Nanobody variants against a bacterial SnoaL-like domain-containing protein

Target sequence: MAAFDPTQYTALIRRYFDACNEADYDKLVSCFTPDAVHYFPAGLPDIPWRGASTIARKWQWCVAELGSRWTIEKILVSHDSHEAVIEWTHWKTKLGTALRGDEWYVFDQDSCRIKEIRAYYAAPADKTVAINEIVEFDYAGRGYHLEPQA

Starting nanobody, numbered sequentially along the chain like the target: QVQLVESGGGSVQAGGSLRLSCAASGSSITDYIMAWFRQAPGKGREGVAVIFYMGLAFDAVKGRFTISQDNAKNTLYLQMNSLKPEDTAMYYCAAQDISKPPKDSRSPGSYDYWGQGTQVTVSS

The predicted pose of the binder on its target:
Amino acid sequence: MAAFDPTQYTALIRRYFDACNEADYDKLVSCFTPDAVHYFPAGLPDIPWRGASTIARKWQWCVAELGSRWTIEKILVSHDSHEAVIEWTHWKTKLGTALRGDEWYVFDQDSCRIKEIRAYYAAPADKTVAINEIVEFDYAGRGYHLEPQA
Amino acid sequence: QVQLVESGGGSVQAGGSLRLSCAASGSSITDYIMAWFRQAPGKGREGVAVIFYMGLAFDAVKGRFTISQDNAKNTLYLQMNSLKPEDTAMYYCAAQDISKPPKDSRSPGSYDYWGQGTQVTVSS
């Protein structure tokens, strides 16, 4: 392996979330390889999202329609490969709801861009709850965000 | 490009249910933001529900109607429960290109492709 600096992937993930929160199409596209894929658990109508342009537009739609905001809760970057895993919260501010989850990243080392995301998240039996998260976990005591950032 | 044909309309008593279908051809519905609209006599077209990331029913039908799609059948659905006389309208399936910047999902003007409509009549 050539000299590998995992802080570049941390910065890339933070840039990606900034671009999501800004609904900035060009900035979003710049984070991905052109043919990147974002995978989701079952239950959404049009998944996986294939291509940087599709991913960027879909997040813009989430911001426009749901008032979406995202916070990063944890970032872990592999020292031995071009992979990462994060914990996040998706705040749907127009709905007054939130979803906690995690996702895995595969990076393209040549371009330093995201090639693949695999998302996993809470799946509550009661879909009327405002915050969809894991059961009996002390989010406040563990330092997690309890509301979207400004 | 995409052609949309609604079906499943009809007459039903208040409190009843109907399921509308919108068969798409010419293009995959995965290339579009799909929505249902309705138009009562003498009124403009009103947004009912949209699906893009998740299905959203708009205020008038929230909790009673559910939008969904089956990509393998290239078909959009509207499950209509607890129907009321005020739900009587012509129901339209609509599509807008996902590749373009977001437009107001509630506005008929945001949608480029429309079906011919299917009539729903709810008697008291």

All structures and binding effects described here came from model predictions, and experiments might show something different.

1. The starting nanobody served as the template for P102F+S105E, both in CDR3. P102 had rested against Q60 and W61 on a target helix, and S105 had formed a hydrogen bond with E65 on the same helix. The variant was predicted to diminish binding severely and was dropped. It could not be placed on the target with confidence. Glutamate may have been repelled by the target's E65, and phenylalanine would have exchanged proline's backbone restraint for bulk, but the two effects could not be separated.

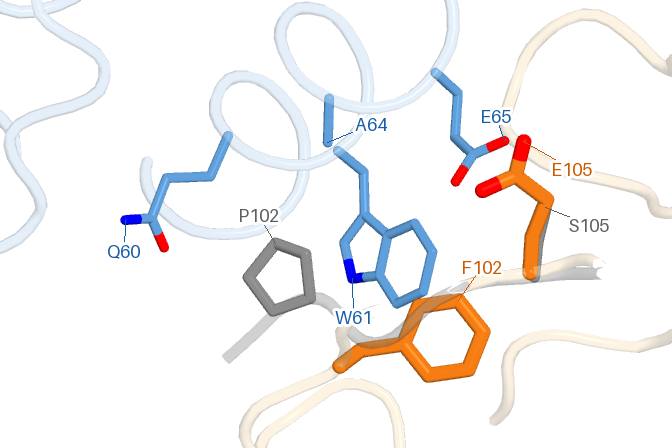
P102F+S105E laid onto the template's pose near target Q60, W61, A64 and E65, with old side chains in gray, new ones in orange and target residues in blue. These views use one predicted model apiece and draw its polar contacts as dashes; the discussion ignores those that don't recur across predictions.

2. Y53M+K100Y combined replacements in CDR2 and CDR3. Y53 had been nestled among the target's F40, L44, W49, W59, C62 and H90, whereas K100 had only grazed target R57 and W61. The pair was predicted to be very harmful, and the template stayed as it was. No reliable binding arrangement emerged. A flexible methionine was probably a poor substitute for a flat ring in such aromatic surroundings, although K100Y may have contributed.

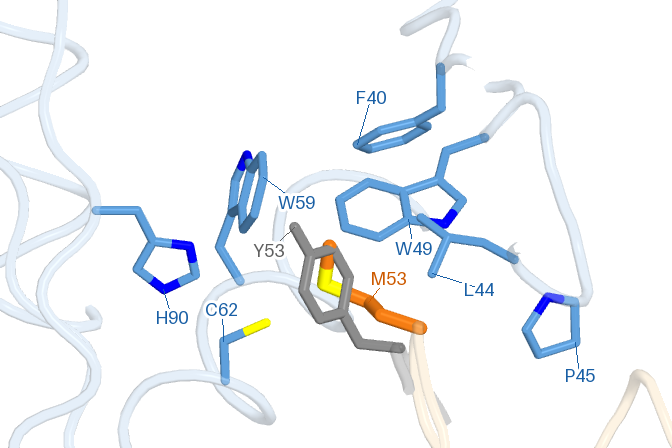
Y53M with target F40, L44, P45, W49, W59, C62 and H90.

3. I51Y+S105Y introduced tyrosines into CDR2 and CDR3. I51 had lain against P45 in a target loop, and S105 had supplied the hydrogen bond to target E65. Predicted binding fell sharply, so neither replacement was kept. The position of the nanobody on the target became uncertain. Tyrosine retains a hydroxyl group but holds it much farther from the backbone than serine does, so it may have been unable to reach E65 without crowding the helix. This variant alone could not show which tyrosine was responsible.

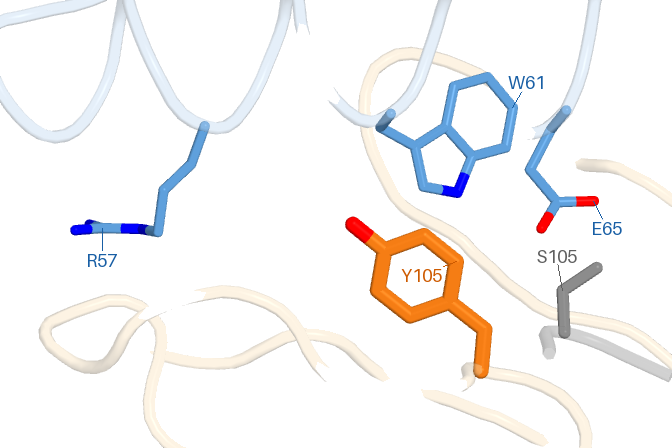
S105Y with target R57, W61 and E65.

4. F52Y+Y53H altered adjacent aromatic residues in CDR2. F52 had touched the target's W61, C62, E65 and L66 and made a backbone hydrogen bond to its K58, while Y53 had occupied the pocket around target W49. The combination was predicted to be harmless, but it offered no gain and was not adopted. The nanobody shifted: Y52 retained only E65, and H53 lay against target W49, K58, W61 and C62. Binder I51 left target P45, M54 gained target W49 and C62, and I98 gained a backbone hydrogen bond to target W61. These new interactions may have offset the losses, with histidine still offering the pocket a flat ring.

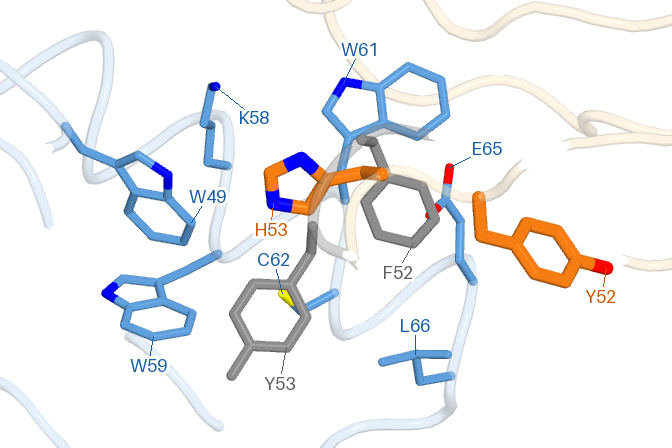
F52Y+Y53H with target W49, K58, W59, W61, C62, E65 and L66.

5. Y53S+P102S placed serine at the binder position that had filled the aromatic pocket and at the one that had leaned on target Q60 and W61. A large loss of binding was predicted, and the template was retained. The modelled complex was too uncertain for contacts to be assigned. Serine is small and polar, so it would plausibly have left the pocket underfilled and made CDR3 more flexible. Either effect could have accounted for the loss.

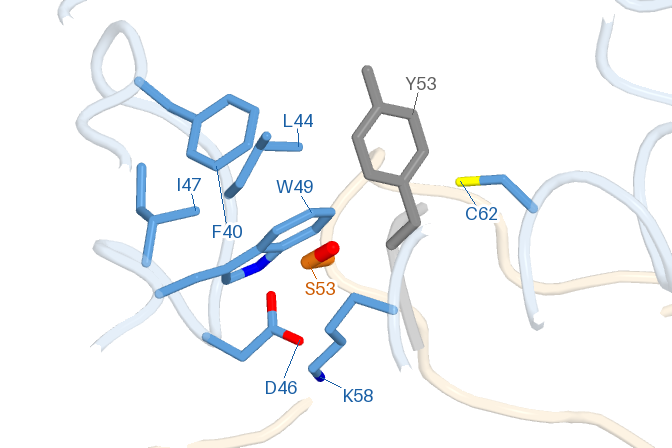
Y53S with target F40, L44, D46, I47, W49, K58 and C62.

6. In I51Y+K103I, the tyrosine at 51 was paired with a different CDR3 replacement. I51 had contacted target P45, and K103 had only brushed target W61 and E65. Predicted binding was essentially unchanged, and the variant was set aside. Y51 still lay against P45, while I103 lightly touched target A64. Binder F52 traded target C62 and E65 for packing against R57 and K58, and Y53 traded target F40 for W61. Since tyrosine could be accommodated at 51, S105Y became the likelier cause of the loss in variant 3.

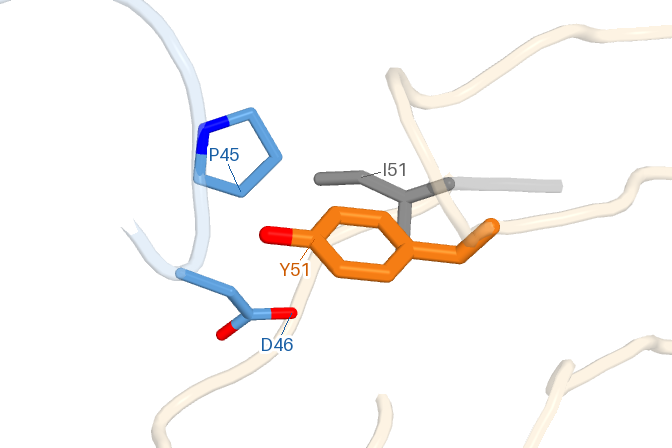
I51Y with target P45 and D46.

7. F52Y+P101E added a hydroxyl to the CDR2 ring that had spanned the target helix from K58 to L66, and replaced a CDR3 proline that had rested on target R57. This variant was predicted to be harmful and was not carried forward. Y52 touched only W61, and E101 made just a glancing contact with R57. No salt bridge appeared, despite the opposite charges. As in variant 4, tyrosine at 52 covered less of the helix than phenylalanine, but here no new contacts made up the difference. The loss of proline's packing may have added to the cost.

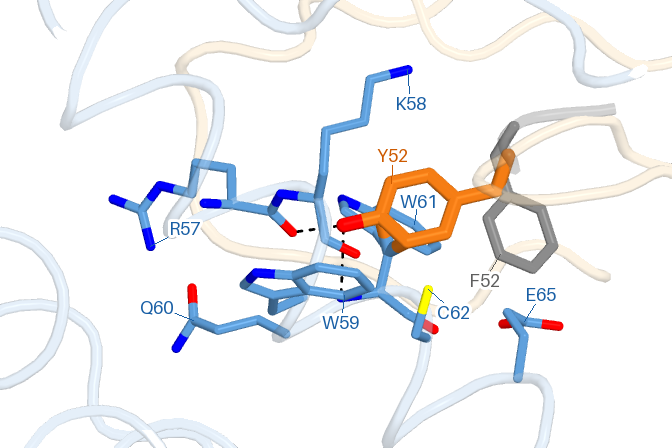
F52Y with target R57, K58, W59, Q60, W61, C62 and E65.

8. T30A+I98V shortened a side chain in each of CDR1 and CDR3. T30 had touched the target's loop residue D46, and I98 its helix residue K58. Together the replacements were predicted to diminish binding, which left the template in place. A30 had no lasting contact with the target. V98 still reached K58, but the backbone hydrogen bond from binder F52 to that residue disappeared. Trimming these supporting side chains may have loosened the seating of CDR2, though neither replacement was tested alone.

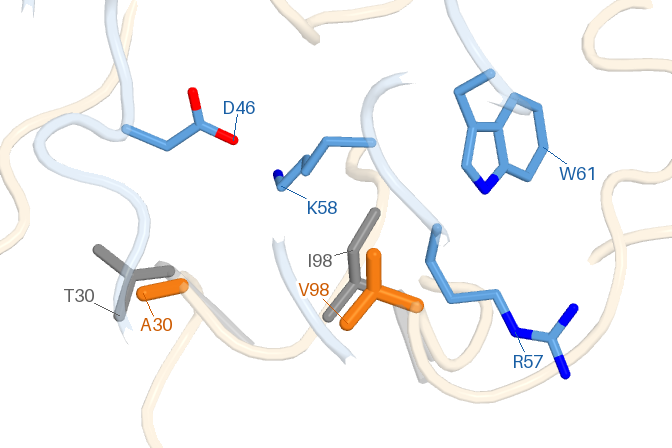
T30A+I98V with target D46, R57, K58 and W61.

9. F52I+S105G replaced the CDR2 ring lying along the target helix and the CDR3 serine bonded to target E65. The prediction was for weaker binding, and the variant was discarded. I52 kept target W61, C62 and E65 but lost L66 and the backbone hydrogen bond to K58. G105 still bonded to E65, now through its backbone. A branched aliphatic side chain seemed to reproduce only part of the ring's fit, while glycine's small size may have let the loop stay close to E65 even without a hydroxyl.

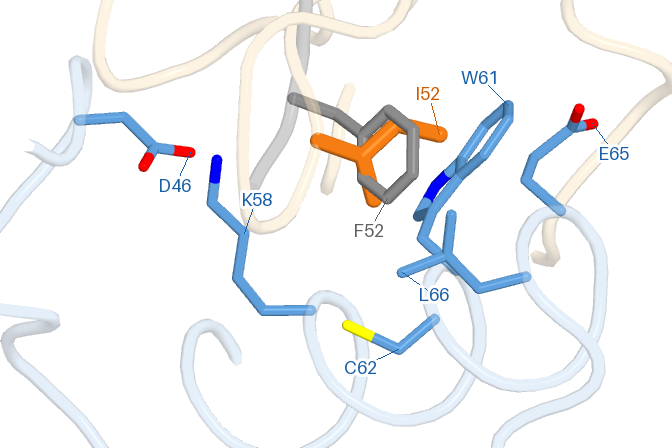
F52I with target D46, K58, W61, C62, E65 and L66.

10. F52L+S105D revisited the same binder positions, where phenylalanine had covered target W61, C62, E65 and L66 and serine had bonded to E65. These replacements were predicted to be severely harmful and were rejected. No dependable pose was found. As with glutamate in variant 1, aspartate would have set a negative charge beside the target's carboxylate. Repulsion was therefore a reasonable explanation, but the loss of the ring at 52 could also have mattered.

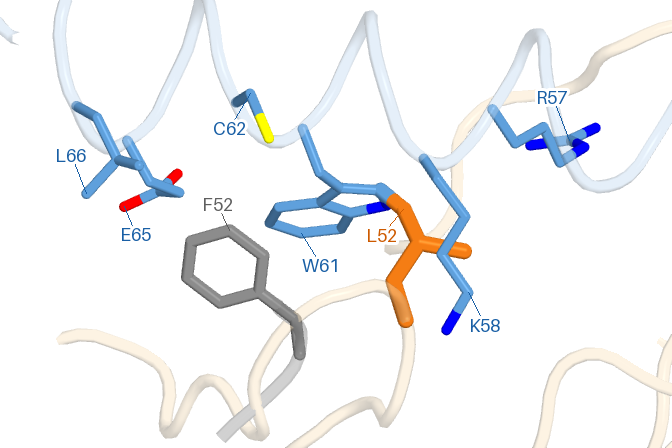
F52L with target R57, K58, W61, C62, E65 and L66.

11. K100R+S107N made conservative replacements in CDR3. K100 had been at the fringe of target R57 and W61, and S107 had made no persistent contact with the target. The pair was predicted to boost binding, and this variant became the template. R100 only skimmed R57, and N107 remained off the interface, so the contacts did not explain the gain. An effect on the shape of CDR3 was possible, but it could not be assigned to either replacement.

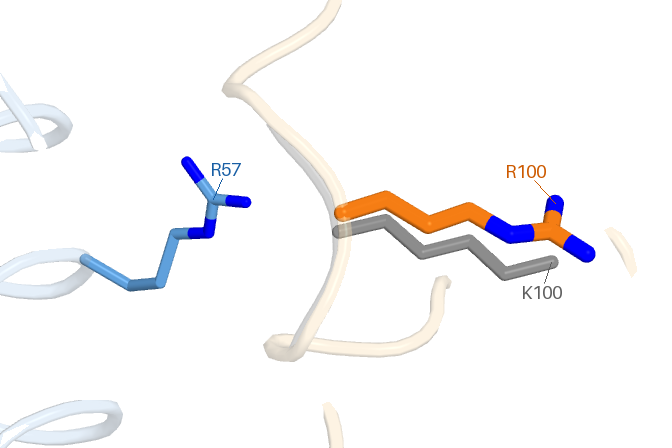
K100R with target R57.

12. Y53L+R100S was made on the new template, in which Y53 had contacted target F40, L44, W49, C62, L66 and H90, and R100 had grazed target R57. It was predicted to be harmful, so Y53 and R100 stayed. L53 reached only L44, and S100 sat loosely by target R57 and W61. Binder I51 lost target P45, and F52 lost target E65 and L66. New packing of F52 against target K58 and a backbone hydrogen bond from I98 to target W61 apparently did not compensate. Hydrophobicity alone seemed insufficient for the pocket, although undoing the arginine at 100 may also have had a cost.

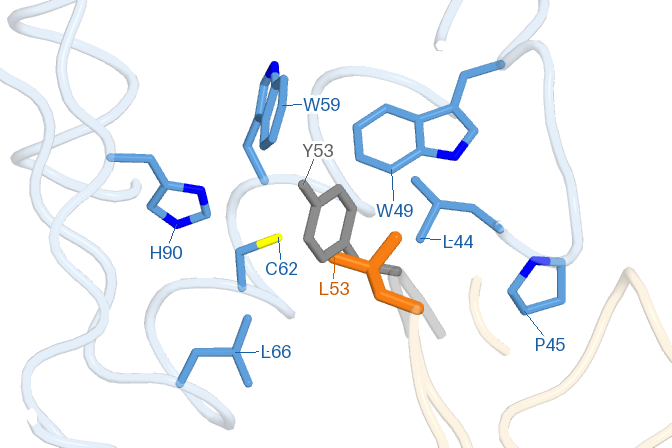
Y53L with target L44, P45, W49, W59, C62, L66 and H90.

13. K103R+R106H exchanged basic residues in CDR3. K103 had made slight contact with target W61, whereas R106 had formed a salt bridge with target E65 in this template. Binding was predicted to diminish, and both replacements were left behind. H106 no longer engaged the target, and R103 only brushed W61 and E65. Binder F52 gained target K58 but lost E65 and L66, and M54 also lost L66. Histidine is shorter than arginine and mostly uncharged at neutral pH, so the missing salt bridge was a plausible cause.

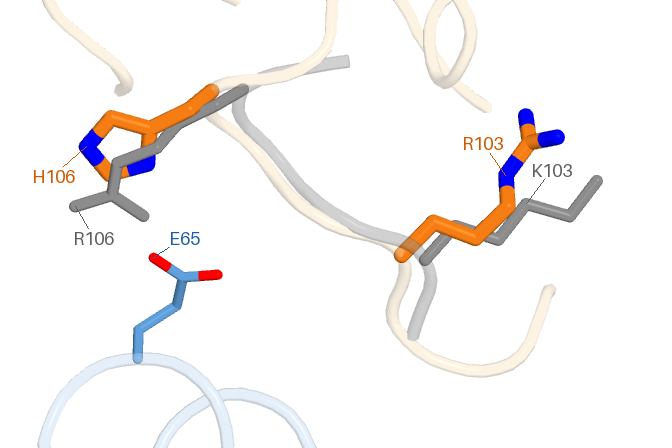
K103R+R106H with target E65.

14. I51Q+P101W replaced the CDR2 residue beside target P45 and the CDR3 residue beside target R57. The variant was predicted to be harmless, with no clear benefit, and the template did not change. Q51 preserved the contact with P45, and W101 spread over the target's R57, Q60, W61 and A64. Binder F52 moved from target C62, E65 and L66 toward R57 and K58, and Y53 gained target W61. The extra surface covered by tryptophan may have been balanced by losses elsewhere, so broader contact did not translate into better predicted binding.

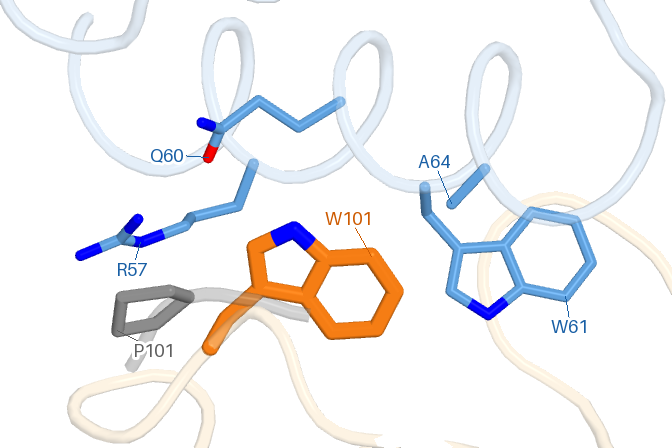
P101W with target R57, Q60, W61 and A64.

15. G55A+K103V changed a CDR2 glycine that had no steady contact with the target and a CDR3 lysine that had just touched target W61. The pair was predicted to boost binding greatly and was adopted. A55 remained clear of the target, and V103 only grazed target E65. Binder F52 exchanged target C62, E65 and L66 for packing against R57 and K58, and Y53 gained target W61. The same rearrangement had brought no benefit in variant 14, so the contacts did not account for the gain. Alanine and valine may have restricted the motion of their loops, but their contributions were not isolated.

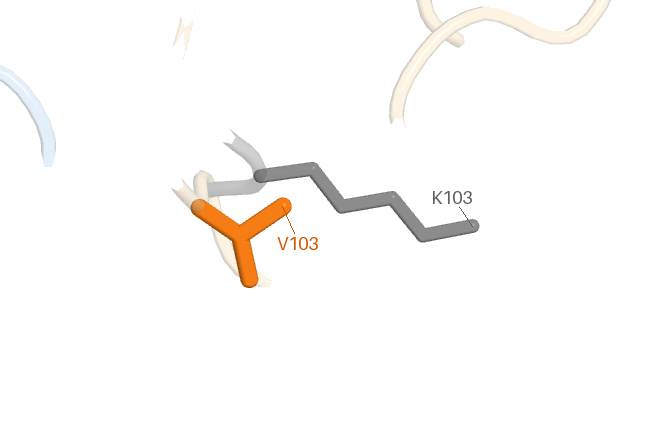
K103V, with no target residue close enough to be drawn.

The best design was variant 15, which carried G55A+K100R+K103V+S107N. It was predicted to bind far better than the starting nanobody, with a confidently modelled interface.

Final sequence: QVQLVESGGGSVQAGGSLRLSCAASGSSITDYIMAWFRQAPGKGREGVAVIFYMALAFDAVKGRFTISQDNAKNTLYLQMNSLKPEDTAMYYCAAQDISRPPVDSRNPGSYDYWGQGTQVTVSS

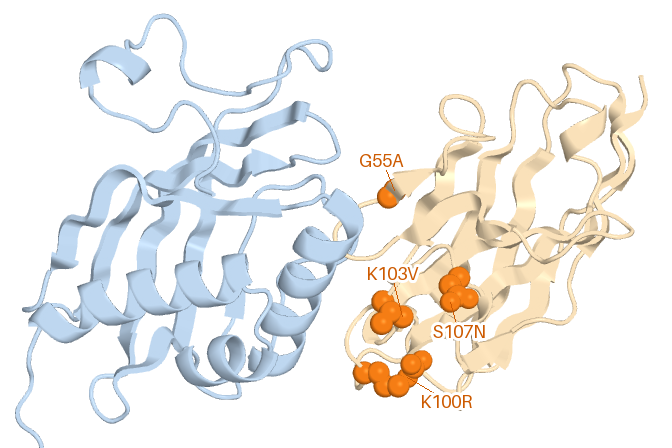
The whole final complex, with the target in pale blue, the binder in pale orange and the side chains that differ from the start as orange spheres.

The predictions favored a binder that kept an aromatic pair in CDR2: F52 against the target's R57, K58 and W61, and Y53 among its L44, W49, W61, C62, L66 and H90. Histidine at 53 was tolerated alongside F52Y in a shifted pose, but every variant with a nonaromatic residue at 52 or 53 fared worse. Nonpolar binder residues I33, V50, M54, L56 and P102 also gathered around target W61. The target's P45 and D46 loop was held by binder T30, I51, Q69 and N71, with position 51 also accepting tyrosine or glutamine.

In CDR3, the predictions favored backbone hydrogen bonds from I98 and S99 to target R57, a small hydrogen-bonding serine at 105 facing target E65, and keeping arginine at 106. They argued against acidic or bulky residues at 105, replacing P102, and shortening T30 and I98 together, with the caution that every replacement was tested as part of a pair. The predicted gains came from leaving the main contact residues intact and making modest replacements at positions that hardly met the target.